# Tuning a nanobody against aspartate 1-decarboxylase

The target is aspartate 1-decarboxylase, the enzyme that converts aspartate to β-alanine. The site spans several strands and their neighbouring loops, offering acidic side chains and exposed backbone to a 125-residue nanobody.

Target sequence: MILNMLKGKIHRATVTQADLNYMGSITIDKTLIDAAGILENEKVQIVDNNNGARLETYVIPGKRDSGIICLNGAAARLVQPGDEIIIIAYAQIIESEAKTYKPKVVFVNDDNTIKEITNYEFNE

Starting binder sequence: QVQLQESGGGLVQPGGSLRLSCAASGFTFSDYSMSWVRQAPGEGREWVSYILRNGRFTYYADSVKGRFTIARDNVKNTLYLLMDSLKSDDTAVYYCARTRPGARGPYRLSHLDVWGQGTQVTVSS

A model of the two together, with the target as the first chain:
Amino acid sequence: MILNMLKGKIHRATVTQADLNYMGSITIDKTLIDAAGILENEKVQIVDNNNGARLETYVIPGKRDSGIICLNGAAARLVQPGDEIIIIAYAQIIESEAKTYKPKVVFVNDDNTIKEITNYEFNE
Amino acid sequence: QVQLQESGGGLVQPGGSLRLSCAASGFTFSDYSMSWVRQAPGEGREWVSYILRNGRFTYYADSVKGRFTIARDNVKNTLYLLMDSLKSDDTAVYYCARTRPGARGPYRLSHLDVWGQGTQVTVSS
């Protein structure tokens, strides 16, 4: 059996820009996606804590240590600058390997600098 | 005691400019995101602008975008609002406000736990 398991997460990030007129994607500070184990062009799920929207899009790396999180294209209609979001990547993992698989969970400050990196999730 | 003190309001002609200041005391200013909020006569409070604790990102209401600039000086514990191209619709009491710990993002007045007394801005033809 192949399971969809949490691979990586960027928790409580702040949207810095929303750009309706560009290609659909999310631009994310490369330091954050490296810490979460998320790659360029990887599909991610976005959850907006301010309005409850959920969407899927792909990742474009942003400038390292810039704090940029920009939703582009149609995704920009569902979020606005200043919204708090969760960025989630899943992986398909064989059940026998999934039992020991450890995700990379990145907790960020409101300026999108890294607060903590863990292998588990907790409420803040 | 935690306090916010606004200044710099006054009477100005349409198209004019003003610079509001907000002096913060009694808390570590650089640990908090800050907002400007305004209230026109007979109206509710309207969020105007927001700035992160380190000043890295700024956010504006659509009604003021391109005309107002929020800034902060964490050495002087002071928040600023530079208002250009003022219109009669900008007439209001302007408040400086602090975002409560754990709350994030603009738009939500309920996220603001400390308010100044306000400074009057009047844009008169």
């Amino acid at each position: 059996m192949i399971l969809n398991m949490l691979k990586g997460k960027i928790h409580r990030a702040t949207v810095t820009q929303a750009d309706l007129n560009y290609m659909g994607s999310i631009t994310i500070d490369k330091t954050l996606i490296d810490a979460a184990g998320i790659l360029e062009n990887e599909k991610v799920q976005i959850v907006d804590n301010n309005n409850g929207a959920r969407l899927e899009t792909y990742v474009i790396p942003g400038k390292r240590d810039s704090g940029i999180i920009c939703l582009n294209g149609a995704a920009a209609r569902l979020v606005q600058p200043g919204d708090e979001i969760i960025i989630i990547a899943y992986a398909q993992i064989i059940e026998s390997e999934a039992k020991t698989y450890k995700p990379k969970v990145v907790f960020v400050n409101d300026d999108n600098t890294i607060k903590e990196i863990t292998n588990y999730e907790f409420n803040e | 005691q935690v306090q916010l003190q606004e200044s710099g309001g006054g009477l100005v002609q349409p198209g004019g400019s003003l610079r509001l200041s907000c002096a913060a005391s009694g808390f570590t200013f650089s640990d908090y995101s800050m907002s400007w909020v305004r209230q026109a006569p007979g109206e509710g409070r309207e969020w105007v602008s927001y700035i992160l604790r380190n000043g890295r990102f700024t956010y504006y209401a659509d009604s003021v975008k391109g005309r107002f600039t929020i800034a902060r000086d964490n050495v002087k514990n002071t928040l600023y609002l530079l208002m250009d191209s003022l219109k009669s619709d900008d007439t209001a009491v302007y408040y400086c406000a602090r975002t409560r710990p754990g709350a994030r993002g603009p738009y939500r007045l309920s996220h603001l736990d400390v308010w100044g007394q306000g400074t009057q801005v009047t844009v008169s033809s």

Numbering is sequential along each chain and follows no antibody scheme. The binder's CDR1 and CDR2 meet the target's acidic loop at Asp110 and Asp111, with CDR2 extending to Thr16 and Gly67. CDR3 reaches target Arg12, Asn50 and the stretch from Gln80 to Gly82.

All structures and binding outcomes here are computed rather than measured. Each candidate is made from, and compared with, the parent, meaning the best design so far.

## Candidate 1

Say we put S33A, L52Y and R108K into the binder. Gain, loss, or no real change in binding?

Prediction: A large loss.

In the parent, binder Ser33 hydrogen-bonds to target Asp110, Leu52 rests against target Asp110 and Asp111, and Arg108 bonds to the backbone of target Asn50. The candidate cannot be placed reliably on the target. Alanine lacks serine's hydroxyl and tyrosine may crowd the acidic loop, but no single swap can be blamed.

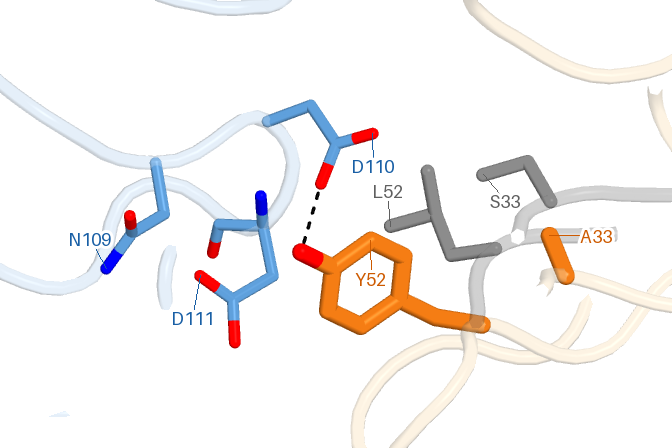
L52Y and S33A beside target Asp110 and Asp111, with old side chains gray, new ones orange and target residues blue. Only one of the repeated predictions is pictured each time, with dashes for its possible hydrogen bonds; the text follows the consensus of the predictions, so the two can differ.

## Candidate 2

Weaker or stronger: the binder with F57L?

Prediction: Much weaker.

Phe57, in the binder's CDR2, lies against target Thr16 and Gly67. With leucine, no convincing complex emerges. Glycine leaves its backbone open to a flat ring, so the likely problem is shape: leucine is also hydrophobic, but smaller and branched.

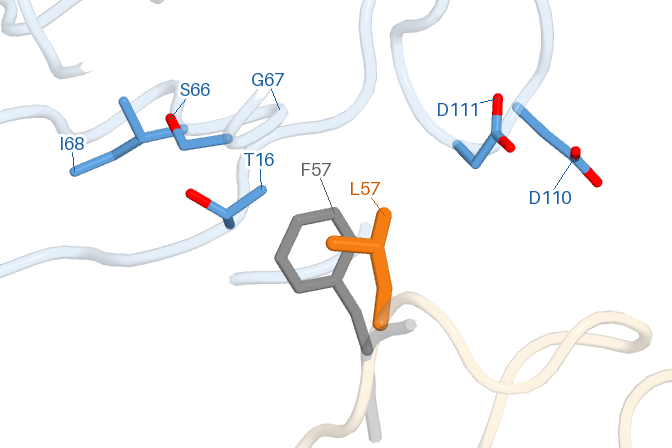
F57L near target Thr16, Gly67 and Asp111.

## Candidate 3

Does R104N hurt binding?

Prediction: Yes, it hurts binding badly.

The binder's Arg104, in CDR3, hydrogen-bonds to the backbone of target Arg12 and Val108 and lies along Arg12, Asn109 and Asp110. Asparagine can donate hydrogen bonds too, but is probably too short to span these partners. The candidate has no dependable bound position.

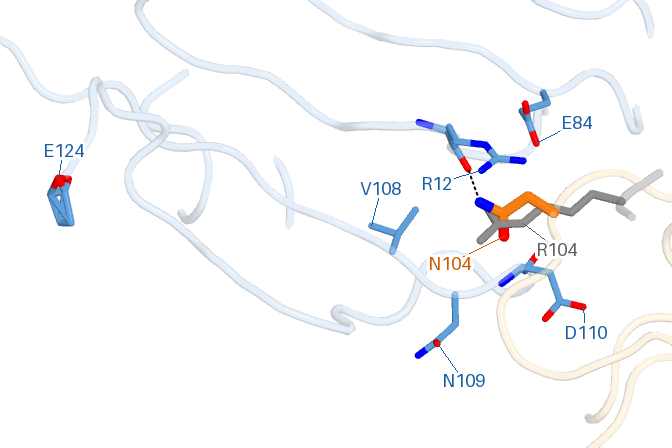
R104N among target Arg12, Val108 and Asp110.

## Candidate 4

Is binding gained or reduced with R104D?

Prediction: Greatly reduced.

Binder Arg104 sits close to the like charge of target Arg12, so an acid might seem a better match. Yet the aspartate variant finds no clear fit. Aspartate cannot donate the parent's bonds to the target backbone, and it may be repelled by target Asp110.

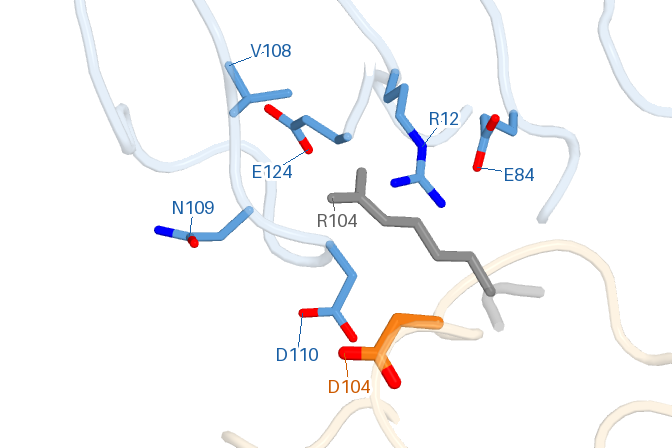
R104D laid onto the parent's pose, near target Arg12, Glu84 and Asp110.

## Candidate 5

Which label fits binding by the F57D, Y59H and R104G variant: gain, loss, or neutral?

Prediction: Loss, and a large one.

The binder gives up the Phe57 ring and the whole Arg104 side chain. It also loses CDR2's Tyr59, which bonds to the backbone of target Val15 and covers Pro81 and Gly82. No trustworthy complex remains, and the three effects cannot be separated.

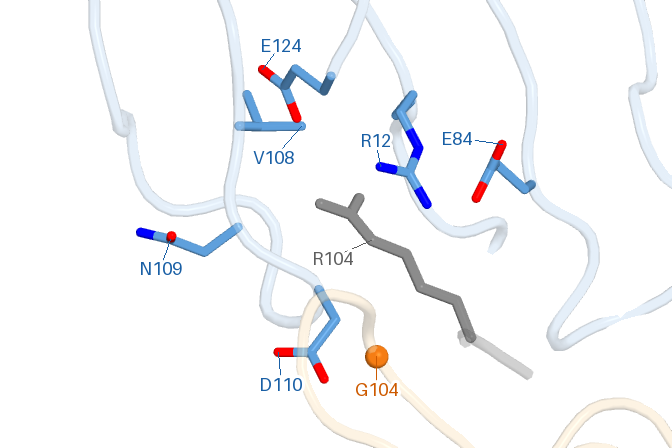
R104G overlaid on the parent's pose, with target Arg12, Val108 and Asp110.

## Candidate 6

Does the variant with Y59I, G105Y and Y107Q enhance binding to the target?

Prediction: No, it reduces binding.

Binder Ile59 still touches target Pro81 but loses Gly82 and the bond to Val15. In CDR3, Tyr105 leans on target Asn50, where glycine only grazed Gly82. Binder Gln107 trades tyrosine's packing against target Gln80 for a bond to the Pro81 backbone. The new contacts apparently do not repay the lost ones, though each swap's share is unknown.

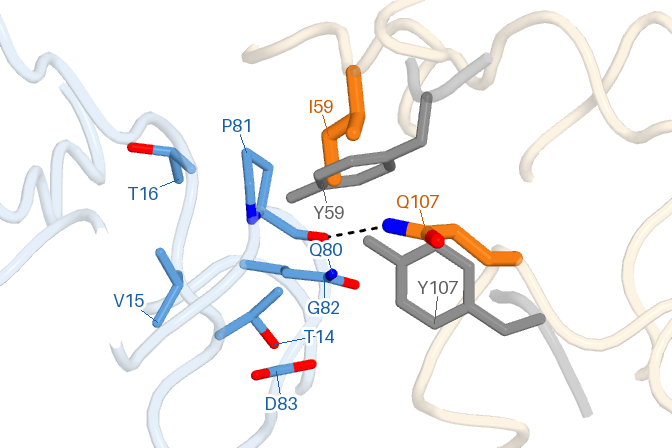
Y59I and Y107Q near target Val15, Gln80, Pro81 and Gly82.

## Candidate 7

Say the binder carries R56K and Y107D. Gain, loss, or no real change in binding?

Prediction: Loss.

Arg56, in the binder's CDR2, bridges the backbones of target Asp65 and Asp111. Lysine, lacking arginine's forked tip, keeps only the Asp65 bond. Binder Asp107 scarcely reaches target Gln80, against which the tyrosine rests. Either swap could explain the decline, which comes despite added packing by binder Arg53, Tyr59 and Arg104.

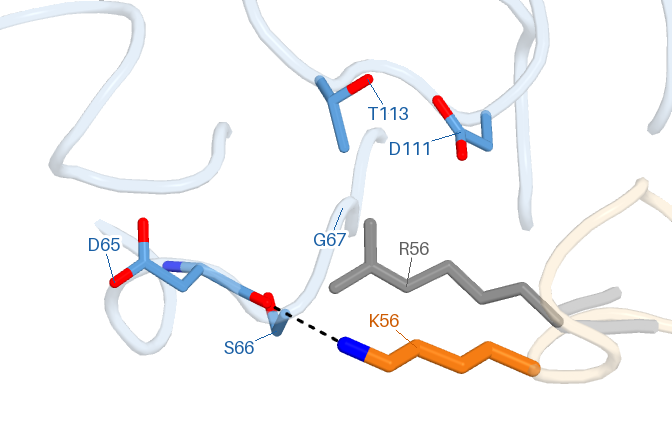
R56K with target Asp65, Ser66 and Asp111.

## Candidate 8

Weaker or stronger: the binder with S33G, L52Y and Y107H?

Prediction: Far weaker.

The swaps remove the hydroxyl that bonds to target Asp110, enlarge the side chain against the acidic loop, and shrink the ring beside target Gln80. The binder's placement becomes uncertain. L52Y also appears in Candidate 1, but both candidates lose Ser33 too, so the cause stays open.

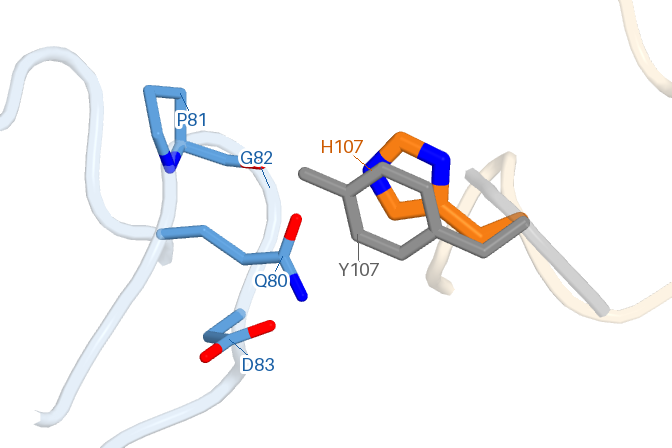
Y107H laid onto the parent's pose, beside target Gln80 and Asp83.

## Candidate 9

Do S33G, R56Y and Y59E hurt binding?

Prediction: Yes, severely.

All three original side chains make hydrogen bonds, to target Asp110 or to the backbone of Asp65, Asp111 and Val15. Their replacements yield no credible complex. Tyrosine is unlikely to reproduce arginine's bridge, and glutamate brings charge to a ring's packing surface, but neither effect is isolated.

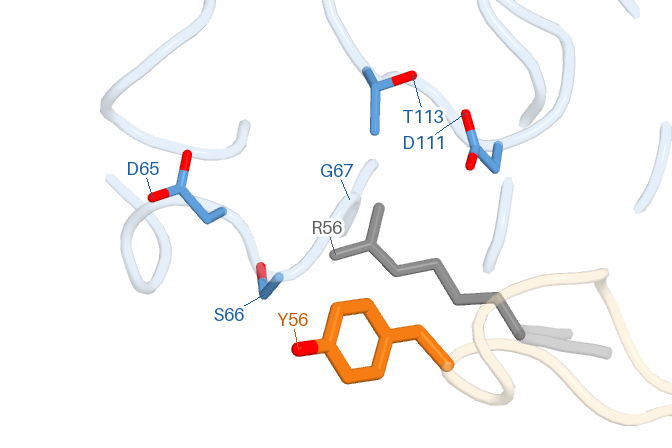
R56Y near target Asp65, Ser66 and Asp111.

## Candidate 10

Is binding gained or reduced with Y59T?

Prediction: Sharply reduced.

Changing binder Tyr59 alone is enough to leave the complex poorly defined. Threonine keeps a hydroxyl, but probably holds it too close to the main chain to reach target Val15, and it has no ring to spread over Pro81 and Gly82.

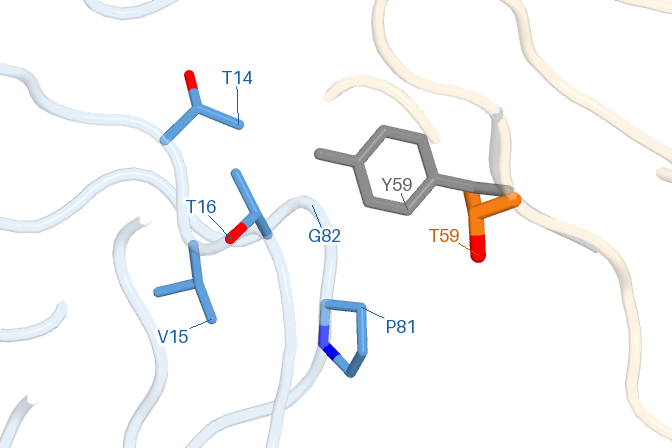
Y59T overlaid on the parent's pose, with target Val15, Pro81 and Gly82.

## Candidate 11

Which label fits binding by the P106V variant: gain, loss, or neutral?

Prediction: Gain.

Pro106, in the binder's CDR3, sits against target Gly82. Valine keeps that contact and adds a backbone-to-backbone hydrogen bond with the same residue, while binder Arg56 picks up packing against target Ser66. Valine has the backbone NH that proline lacks and constrains the loop less, and either feature could help it settle against the target's strand. P106V is carried forward in the new parent.

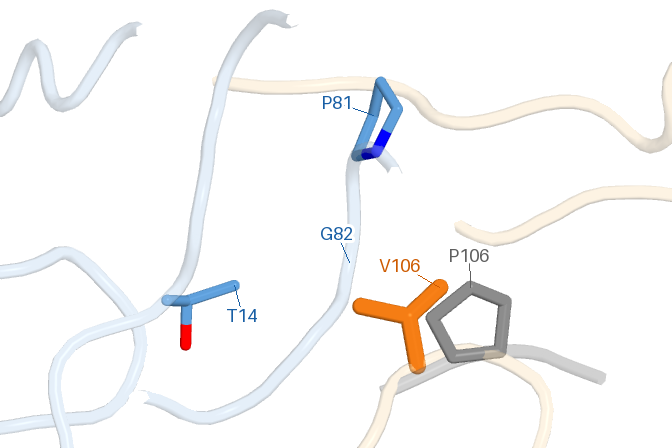
P106V beside target Thr14, Pro81 and Gly82.

## Candidate 12

Does the Y59K variant enhance binding to the target?

Prediction: No, it reduces binding greatly.

In this parent, binder Tyr59 lies against target Thr16, Pro81 and Gly82 without the Val15 bond. Lysine has length, but it is flexible and charged, and no reliable fit results. Together with Y59T, this suggests that the ring's broad surface matters more than its hydroxyl.

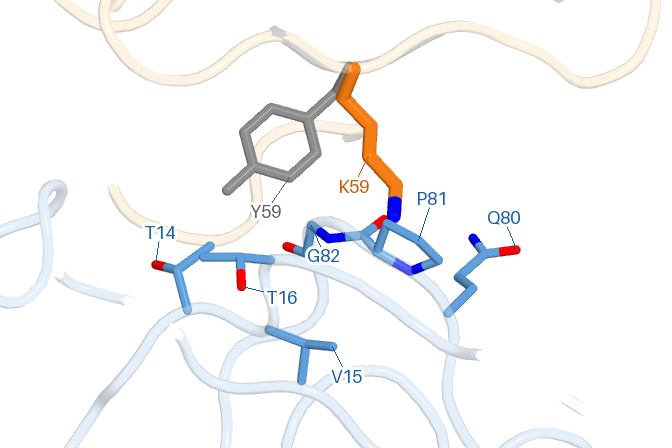
Y59K laid onto the parent's pose, near target Thr16, Pro81 and Gly82.

## Candidate 13

Say we put R104F into the binder. Gain, loss, or no real change in binding?

Prediction: A large loss.

Binder Arg104 still bonds to the backbone of target Arg12 and Val108, and now nestles among Arg12, Glu84 and Asp110. Phenylalanine offers bulk without hydrogen-bond donors or charge, and the binder has no clear seat. All four replacements at this position fit the inference that it needs reach and polar bonding together.

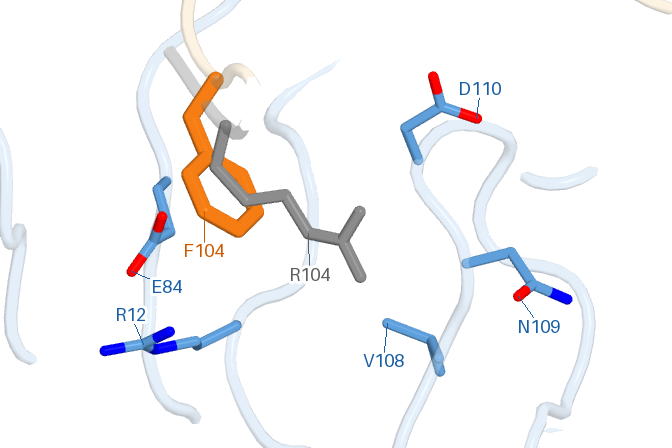
R104F among target Arg12, Glu84, Val108 and Asp110.

## Candidate 14

Weaker or stronger: the binder with R53K and R108E?

Prediction: Stronger.

Arg53, in the binder's CDR2, forms a salt bridge with target Asp110, which lysine only brushes. In CDR3, position 108 makes just glancing contact with target Asn50 before and after. Binder Arg56 shifts its packing from target Ser66 to Asp111. These contacts do not explain the improvement, and neither swap can take sole credit. Both join P106V in the parent.

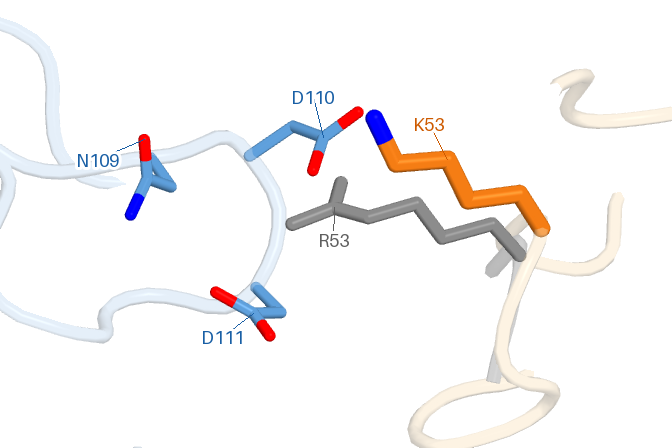
R53K beside target Asn109, Asp110 and Asp111.

## Candidate 15

Do S33N, P101K and E108Q hurt binding?

Prediction: No, they help.

In this parent, Ser33 of the binder's CDR1 hardly reaches target Asp110, whereas the longer asparagine hydrogen-bonds to it. In CDR3, neither proline nor lysine at 101 holds a steady contact, and Gln108 skims target Asn50 as glutamate does. The new bond is a plausible contributor, as is a more positive binder facing an acidic site, but the swaps are not tested separately. All three are kept.

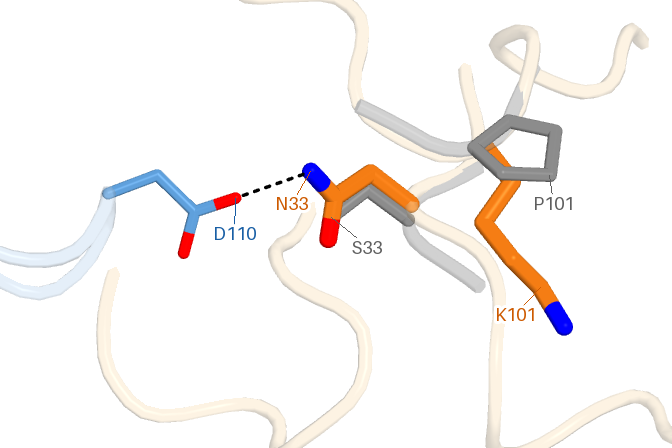
S33N and P101K, with target Asp110.

## What the target wants

Candidate 15 is the best design overall. It differs from the start by S33N, R53K, P101K, P106V and R108Q, is predicted to bind far better, and has a confidently modelled interface.

Final binder sequence: QVQLQESGGGLVQPGGSLRLSCAASGFTFSDYNMSWVRQAPGEGREWVSYILKNGRFTYYADSVKGRFTIARDNVKNTLYLLMDSLKSDDTAVYYCARTRKGARGVYQLSHLDVWGQGTQVTVSS

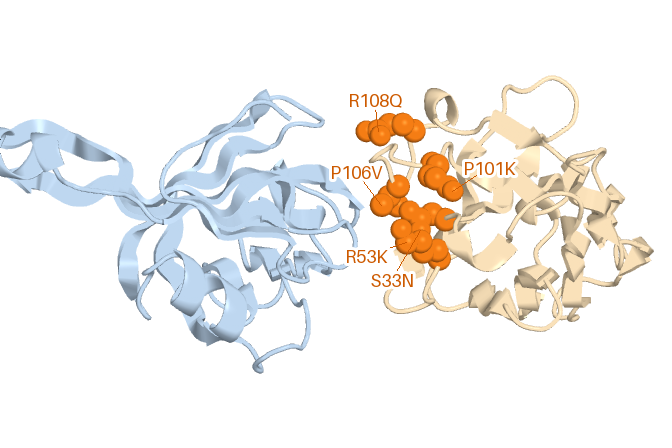
The final complex, with the target pale blue, the binder pale orange and side chains that differ from the start as orange spheres.

The predictions favor a binder that lays rings on the target and hydrogen-bonds to its exposed backbone. Single swaps make the clearest case for three binder residues: Phe57 over target Thr16 and Gly67, Tyr59 over Pro81 and Gly82, and Arg104 reaching the backbone of Arg12 and Val108. They also favor valine over proline at binder position 106, beside target Gly82.

Combined swaps give more tentative support to binder Arg56 as a backbone bridge, and to Tyr107, which in the final model bonds to target Asn50, Gln80 and Asp83. At the target's acidic loop, the favored arrangement has neutral donors, binder Asn33 and the unvaried Asn54, alongside Leu52 for packing. A salt bridge from binder position 53 appears dispensable, as does arginine at 108.

The changes to avoid, on these predictions, are shortening Arg104 or removing its donors, and replacing the rings at 57 and 59 with smaller or charged side chains. Tyrosine at 52 paired with alanine or glycine at 33 is also suspect.